The surface this binder covers, on an SDR family oxidoreductase from Pantoea, is a largely hydrophobic stretch of beta sheet with an exposed edge strand and a helix on either side. The binder is a 72-residue miniprotein.

Target sequence: MTKRGISVSAQTLKGKVALITGGGTGLSLAGAKHLAEEGAFVYIAGRRQNVLDEAIKQTGPNAHTIVADVSHKKEMVMVASVIQQEKGNLDIIFPHAGQDQR

Starting binder: INPDDYYVIIYEARFKDGTIITVLAPEKKPKVRGMSDDDIIKLGYDILRMFLPDSFVEQIKTLTFRIKPFNQ

Predicted starting complex, target first:
Amino acid sequence: MTKRGISVSAQTLKGKVALITGGGTGLSLAGAKHLAEEGAFVYIAGRRQNVLDEAIKQTGPNAHTIVADVSHKKEMVMVASVIQQEKGNLDIIFPHAGQDQR
Amino acid sequence: INPDDYYVIIYEARFKDGTIITVLAPEKKPKVRGMSDDDIIKLGYDILRMFLPDSFVEQIKTLTFRIKPFNQ
């Protein structure tokens, strides 16, 4: 949700599909929440299902999870490909900020 | 992790076939302040190569960026 009423017509990302690869914690979770609030359909990728399950509770119904080892390019290319197959597009990539990916 | 320590670099990759992919890359503010435009563009290509086959990355027509604070 935006502050100050500037975005009374939220959903500026409606129809957009996003992939977030930080495992649903920290900056990645904050990004997922924001993108979902703006109307994007969000995939949250990470290694551990229990962490992703907690992230989805906070992100809401526009989010899905994908268990993948985001440190491996072949898995990330496959994840991006699956999203394109399921949704017809992949518009937004939010890579992990970068230390440890839990 | 403190979001106030981060910018987000917003890349727009435009492909020869008209496809557009946006990358939202958080980076620490001091690191970004030390980067040239060429450094920032190189980072964008490095990120895209983590998610896309090299053949797709070779189809990028333009890669541009803008920067804003992460703190929403």

All structures and outcomes here come from computer prediction, and none has been measured in an experiment.

At the start, the binder's second strand pairs with the target's edge through backbone hydrogen bonds to Asp91 and Ile93. On one side, the binder's N-terminal residues, Pro26 and Phe70 gather around target Leu27. On the other, its second helix lies near target Lys73 and Met76. Each new design is compared with the working design, the best so far. Mutations always refer to the binder.

The first design changes proline 26 to tyrosine and methionine 50 to leucine, and the predicted loss is large. Pro26, in the second strand, rests against target Leu27 and Phe94, while Met50, in the second helix, only grazes target Lys73 and Met76. The model cannot place the variant reliably, so its contacts offer no explanation.

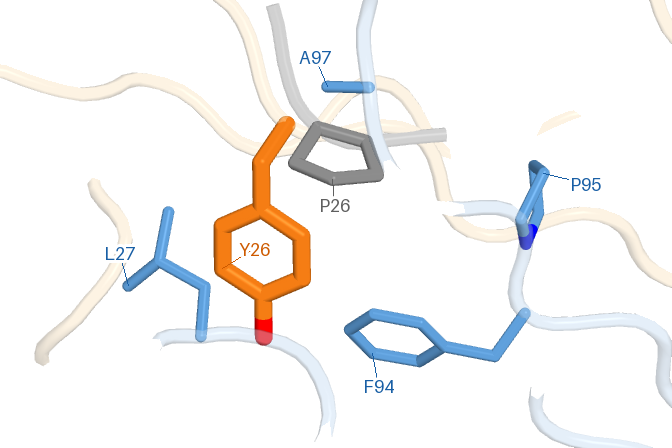
Proline 26 to tyrosine near target Leu27, Phe94, Pro95 and Ala97, with the old side chain gray, the new one orange and target residues blue. Each close-up shows one of several predicted models, with close polar atoms joined by dashes; a bond that most other predictions lack is treated as absent in the text.

Changing leucine 24 to methionine and arginine 49 to glutamate gives a better predicted binder. In the second strand, Met24 keeps leucine's packing on target Ile92 and Phe94 and its backbone bond to Ile93, but loses Leu35. In the second helix, residue 49 keeps its backbone hydrogen bond to target Lys73. A negative charge may suit that lysine's neighborhood better, although no new contact accounts for the gain. This becomes the working design.

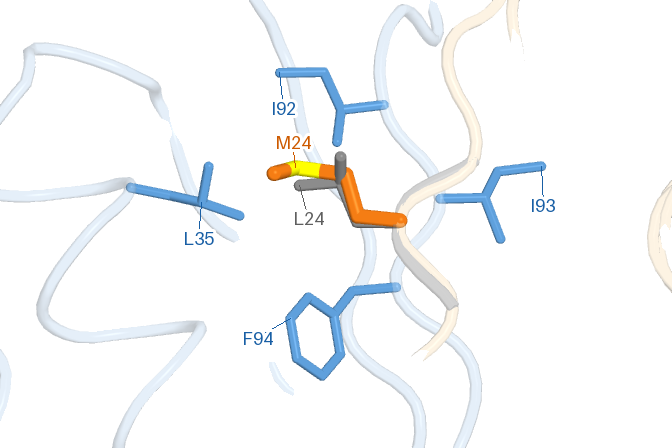
Leucine 24 to methionine beside target Leu35, Ile92, Ile93 and Phe94.

With proline 3 to leucine and proline 26 to tyrosine, the binder is far less likely to bind, by the model. Loop residue 3 shifts from target Leu27 to Ala30. Tyr26 keeps proline's partners and adds target Ala97, but binder Phe70 loses Leu27. The larger ring may disturb the cluster around that leucine.

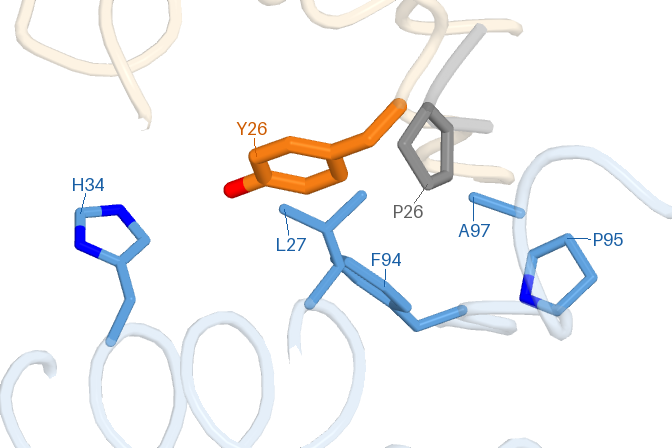
Proline 26 to tyrosine among target Leu27, His34, Phe94, Pro95 and Ala97.

Isoleucine 1 to leucine, tyrosine 6 to alanine and isoleucine 47 to leucine are together predicted to be very damaging. Residue 1 keeps target Leu27 but loses Gly26, and in the first strand Ala6 hardly reaches the Leu27 that tyrosine covered. Leu47, in the second helix, still meets target Pro95, while binder Phe51 loses target Leu19. Thinner hydrophobic packing on both sides is a plausible cause.

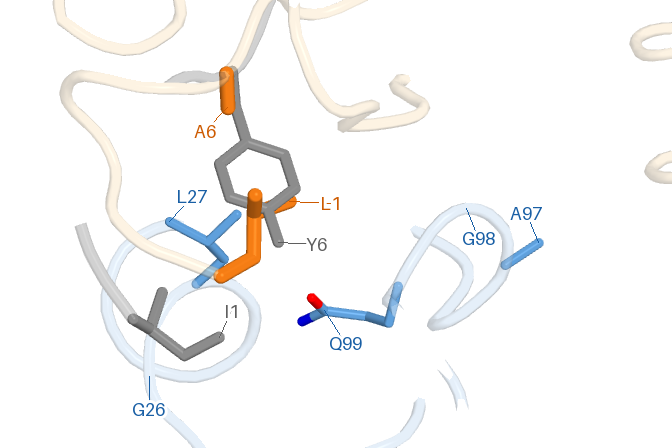
Isoleucine 1 to leucine and tyrosine 6 to alanine near target Gly26, Leu27 and Ala97.

Next come proline 26 to alanine, phenylalanine 51 to tyrosine and aspartate 54 to glutamate, yielding a poorer predicted binder. Ala26 only brushes proline's partners. Phe51, in the second helix, sits among target Leu19, Thr21, Met76, Ile93 and Pro95; tyrosine adds a hydrogen bond to Thr21 but gives up Leu19. In the third helix, Glu54 loses aspartate's salt bridge to target Lys73. Any of these losses could outweigh the new bond.

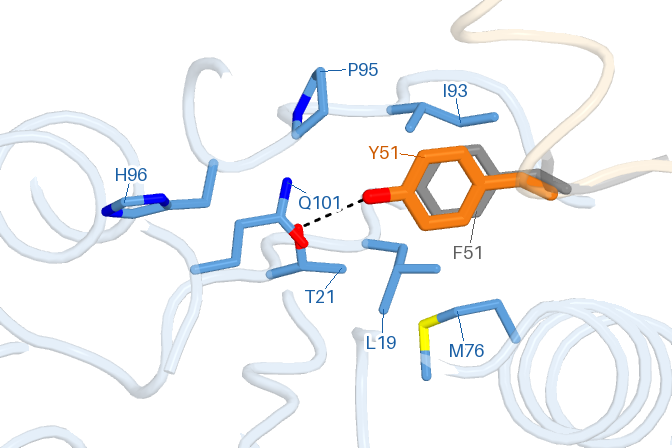
Phenylalanine 51 to tyrosine among target Leu19, Thr21, Met76, Ile93 and Pro95.

Proline 53 to phenylalanine with phenylalanine 70 to alanine brings a large predicted loss. Loop residue 53 still touches target Val77, though binder Asp54 loses its salt bridge. Phe70, near the C-terminus, spans target Leu27, Ala30 and Phe94, and alanine's methyl group probably leaves that greasy patch uncovered.

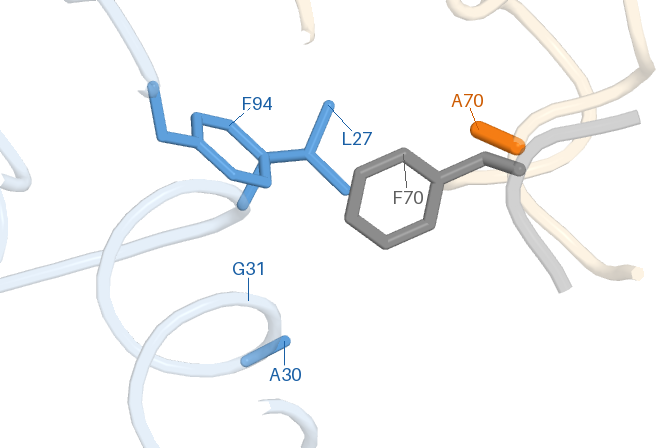
Phenylalanine 70 to alanine beside target Leu27, Ala30, Gly31 and Phe94.

The design with valine 23 to phenylalanine, leucine 43 to tyrosine and phenylalanine 70 to valine is a much poorer predicted binder. In the working design, Val23 of the pairing strand lies against target Pro95, and helical Leu43 has no steady partner. The variant has no dependable placement, so crowding at 23 and lost coverage at 70 are only guesses.

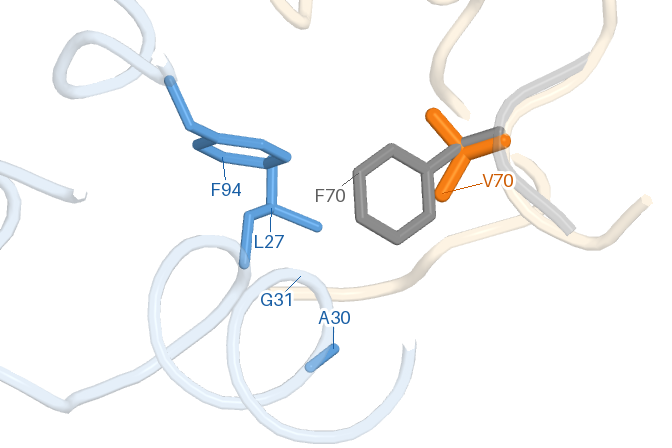
Phenylalanine 70 to valine, laid onto the earlier design's pose, near target Leu27, Ala30, Gly31 and Phe94.

Isoleucine 1 to methionine, isoleucine 21 to valine and valine 23 to proline make binding far less likely, by the model. The original residues touch target Gly26 and Leu27, Ile93, and Pro95, respectively, and the new complex is too uncertain to read. Proline lacks an amide hydrogen and restricts the backbone, so it may distort the pairing strand.

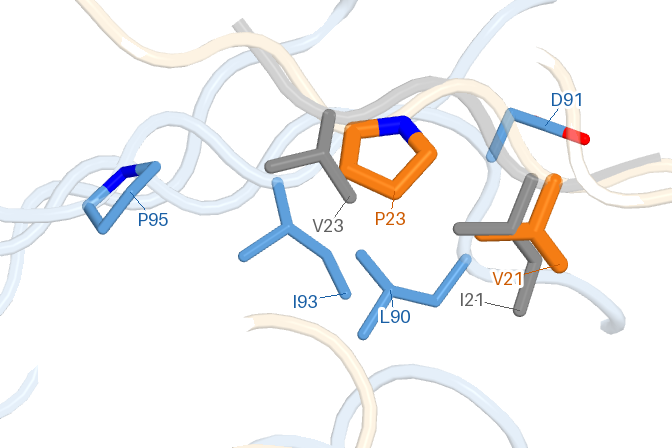
Isoleucine 21 to valine and valine 23 to proline near target Leu90, Asp91, Ile93 and Pro95.

Threonine 22 to valine, proline 26 to tyrosine and aspartate 46 to asparagine are predicted to be severely damaging, again without a trustworthy arrangement. Thr22 supplies the backbone bonds to target Asp91 and Ile93, whereas helical Asp46 has no steady contact. Tyr26 recurs in heavy predicted losses, which makes it suspect, although it never appears alone.

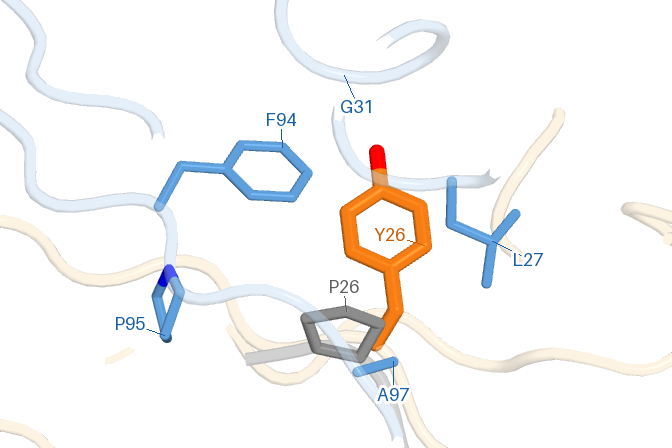
Proline 26 to tyrosine near target Leu27, Gly31, Phe94, Pro95 and Ala97.

Methionine 24 to tryptophan, isoleucine 47 to tyrosine and proline 53 to valine produce a predicted loss. Trp24 keeps methionine's contacts and adds target Leu13, His34 and Leu35. Residues 47 and 53 retain target Pro95 and Val77, and binder Leu52 gains a backbone hydrogen bond to target Lys73. The contacts do not explain this result: touching more of the target need not mean fitting it better.

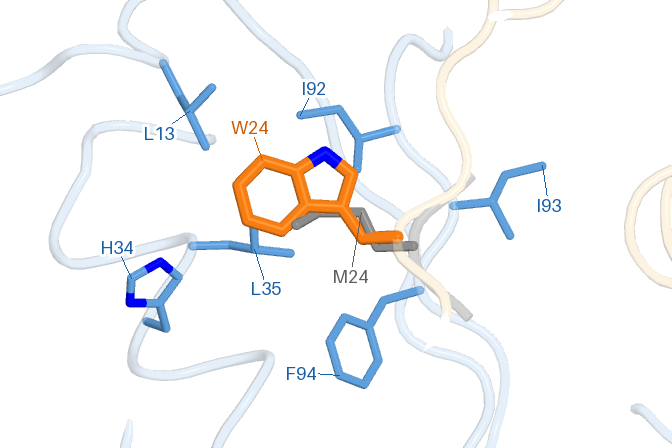
Methionine 24 to tryptophan among target Leu13, His34, Leu35, Ile92, Ile93 and Phe94.

With valine 23 to methionine, isoleucine 47 to tyrosine and methionine 50 to serine, the predicted loss is steep. Met23 reaches target Ile93 as well as Pro95, Tyr47 stays on Pro95, and Ser50 just skims Lys73. Binder Phe51 again loses target Leu19, so extra bulk around Pro95 may be nudging the second helix out of place.

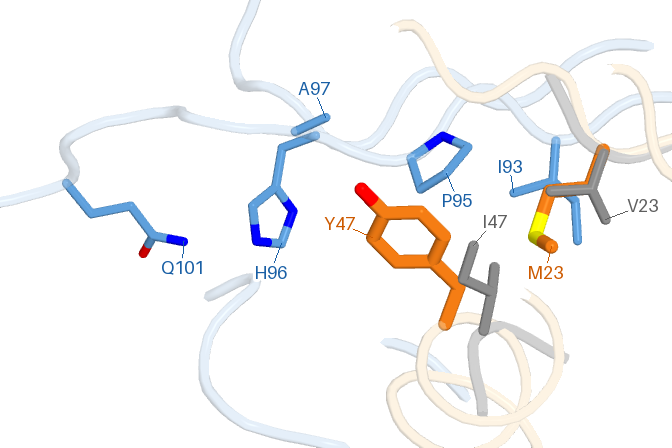
Isoleucine 47 to tyrosine and valine 23 to methionine near target Ile93, Pro95 and His96.

Isoleucine 21 to valine, alanine 25 to leucine and phenylalanine 70 to leucine give a far poorer predicted binder. In the second strand, Val21 holds target Ile93, and Leu25, like alanine, scarcely meets Pro95. Leu70 retains only a faint touch on target Leu27, and binder Pro3 loses that residue too. As with alanine and valine, a smaller side chain at 70 seems unable to replace the ring.

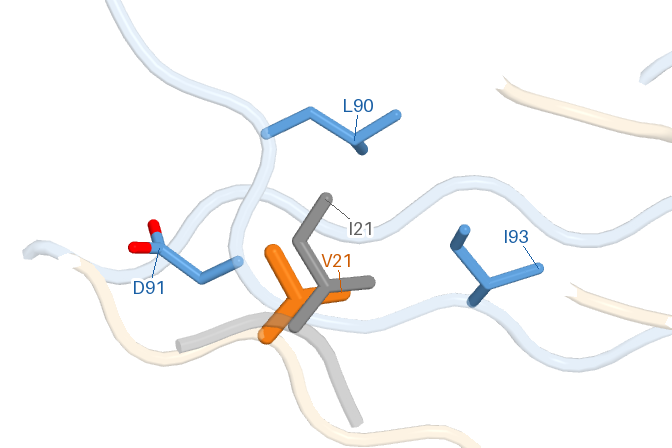
Isoleucine 21 to valine beside target Leu90, Asp91 and Ile93.

Isoleucine 1 to proline, proline 3 to methionine and methionine 50 to phenylalanine are together predicted to be advantageous. Pro1 preserves the contacts with target Gly26 and Leu27, and Met3 adds Ala30 while keeping Leu27. Where methionine made only glancing contacts, Phe50 settles against target Val70, Ser71, His72, Lys73 and Met76. A broad, rigid ring plausibly fills this corner better, though the credit cannot be divided among the mutations. All three enter the working design.

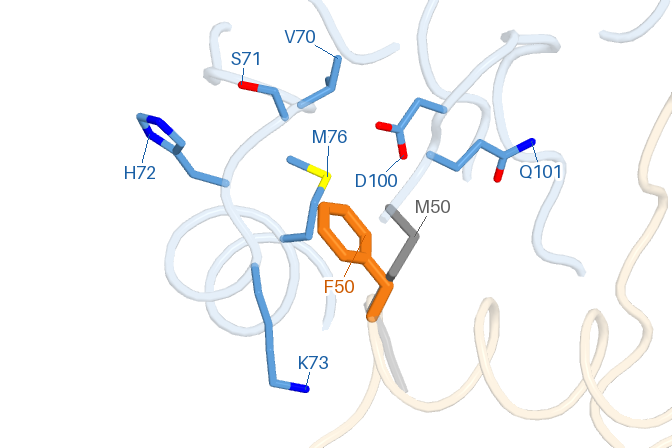
Methionine 50 to phenylalanine beside target Val70, Ser71, His72, Lys73 and Met76.

Tyrosine 6 to phenylalanine, aspartate 46 to glutamate and proline 53 to arginine are predicted to be tolerated, with no real change. Phe6 still covers target Leu27, suggesting that the hydroxyl is dispensable, and Arg53 still meets target Val77. Residue 46 loses a faint touch on target Arg102, and binder Phe50 loses target Val70. The working design stands.

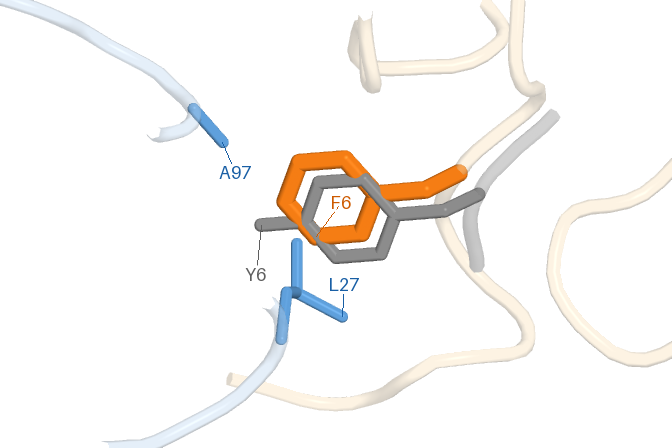
Tyrosine 6 to phenylalanine near target Leu27 and Ala97.

Methionine 24 to leucine with glutamate 58 to lysine leaves the binder about as likely to bind, by the model, and is not carried forward. Leu24 regains target Leu35, while residue 58, in the third helix, has no steady partner in either form. This hints that the earlier predicted gain owed more to Glu49 than to Met24.

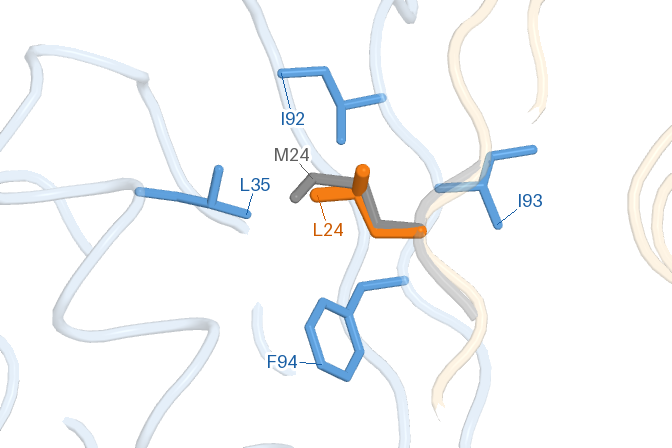
Methionine 24 to leucine beside target Leu35, Ile92, Ile93 and Phe94.

Proline 1 to glycine and phenylalanine 50 to tyrosine are neutral in the prediction, so the working design stays. Gly1 lets go of the target, and binder Pro26 loses a contact with target Ala97. Tyr50 still lies against target Lys73 and Met76, and hydrogen bonds to the backbone of Val70 and Ser71. Those bonds may offset the lost packing, or the lost contacts may matter little.

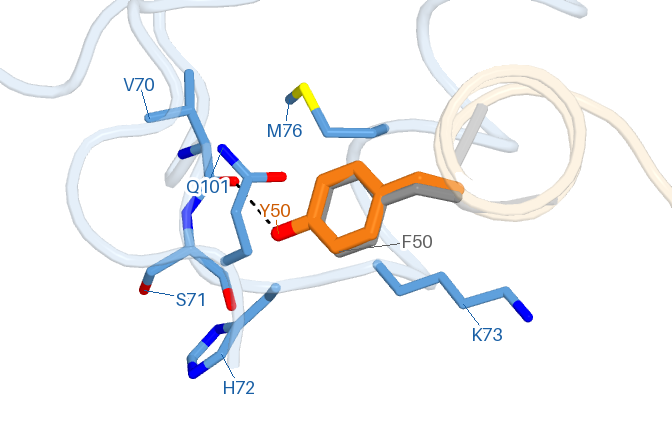
Phenylalanine 50 to tyrosine near target Val70, Ser71, His72, Lys73 and Met76.

The best design overall carries Pro1, Met3, Met24, Glu49 and Phe50. It is a far better predicted binder than the start, with a confidently modelled interface.

Final binder: PNMDDYYVIIYEARFKDGTIITVMAPEKKPKVRGMSDDDIIKLGYDILEFFLPDSFVEQIKTLTFRIKPFNQ

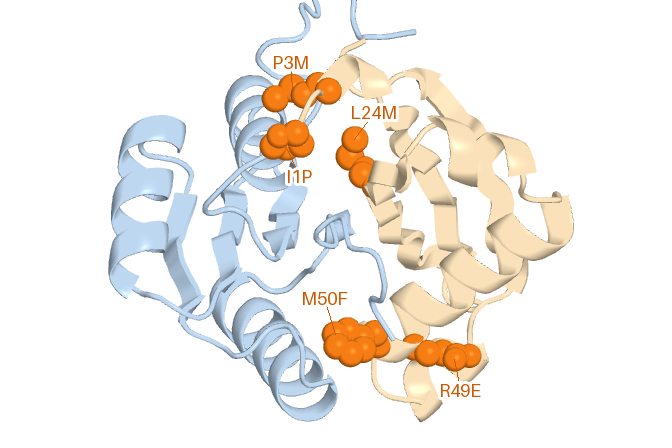
The whole final complex, with the target pale blue, the binder pale orange and the side chains that differ from the start as orange spheres.

The predictions favor an intact pairing strand, with binder residues 22 and 24 bonded to the backbone of target Asp91 and Ile93, and moderate hydrophobic side chains at 21, 23 and 24. Around target Leu27 and Phe94, they favor proline at binder position 26, phenylalanine at 70 and an aromatic ring at 6. Across the sheet, they favor phenylalanine at 51, reaching target Leu19, and an aromatic ring at 50 against target Lys73 and Met76, with glutamate at 49 beside it. Since the mutations came in groups, these preferences are inferences. On the same evidence, avoid shrinking binder residues 6 or 70, putting proline at 23, or adding large rings at 23, 24, 26 or 47.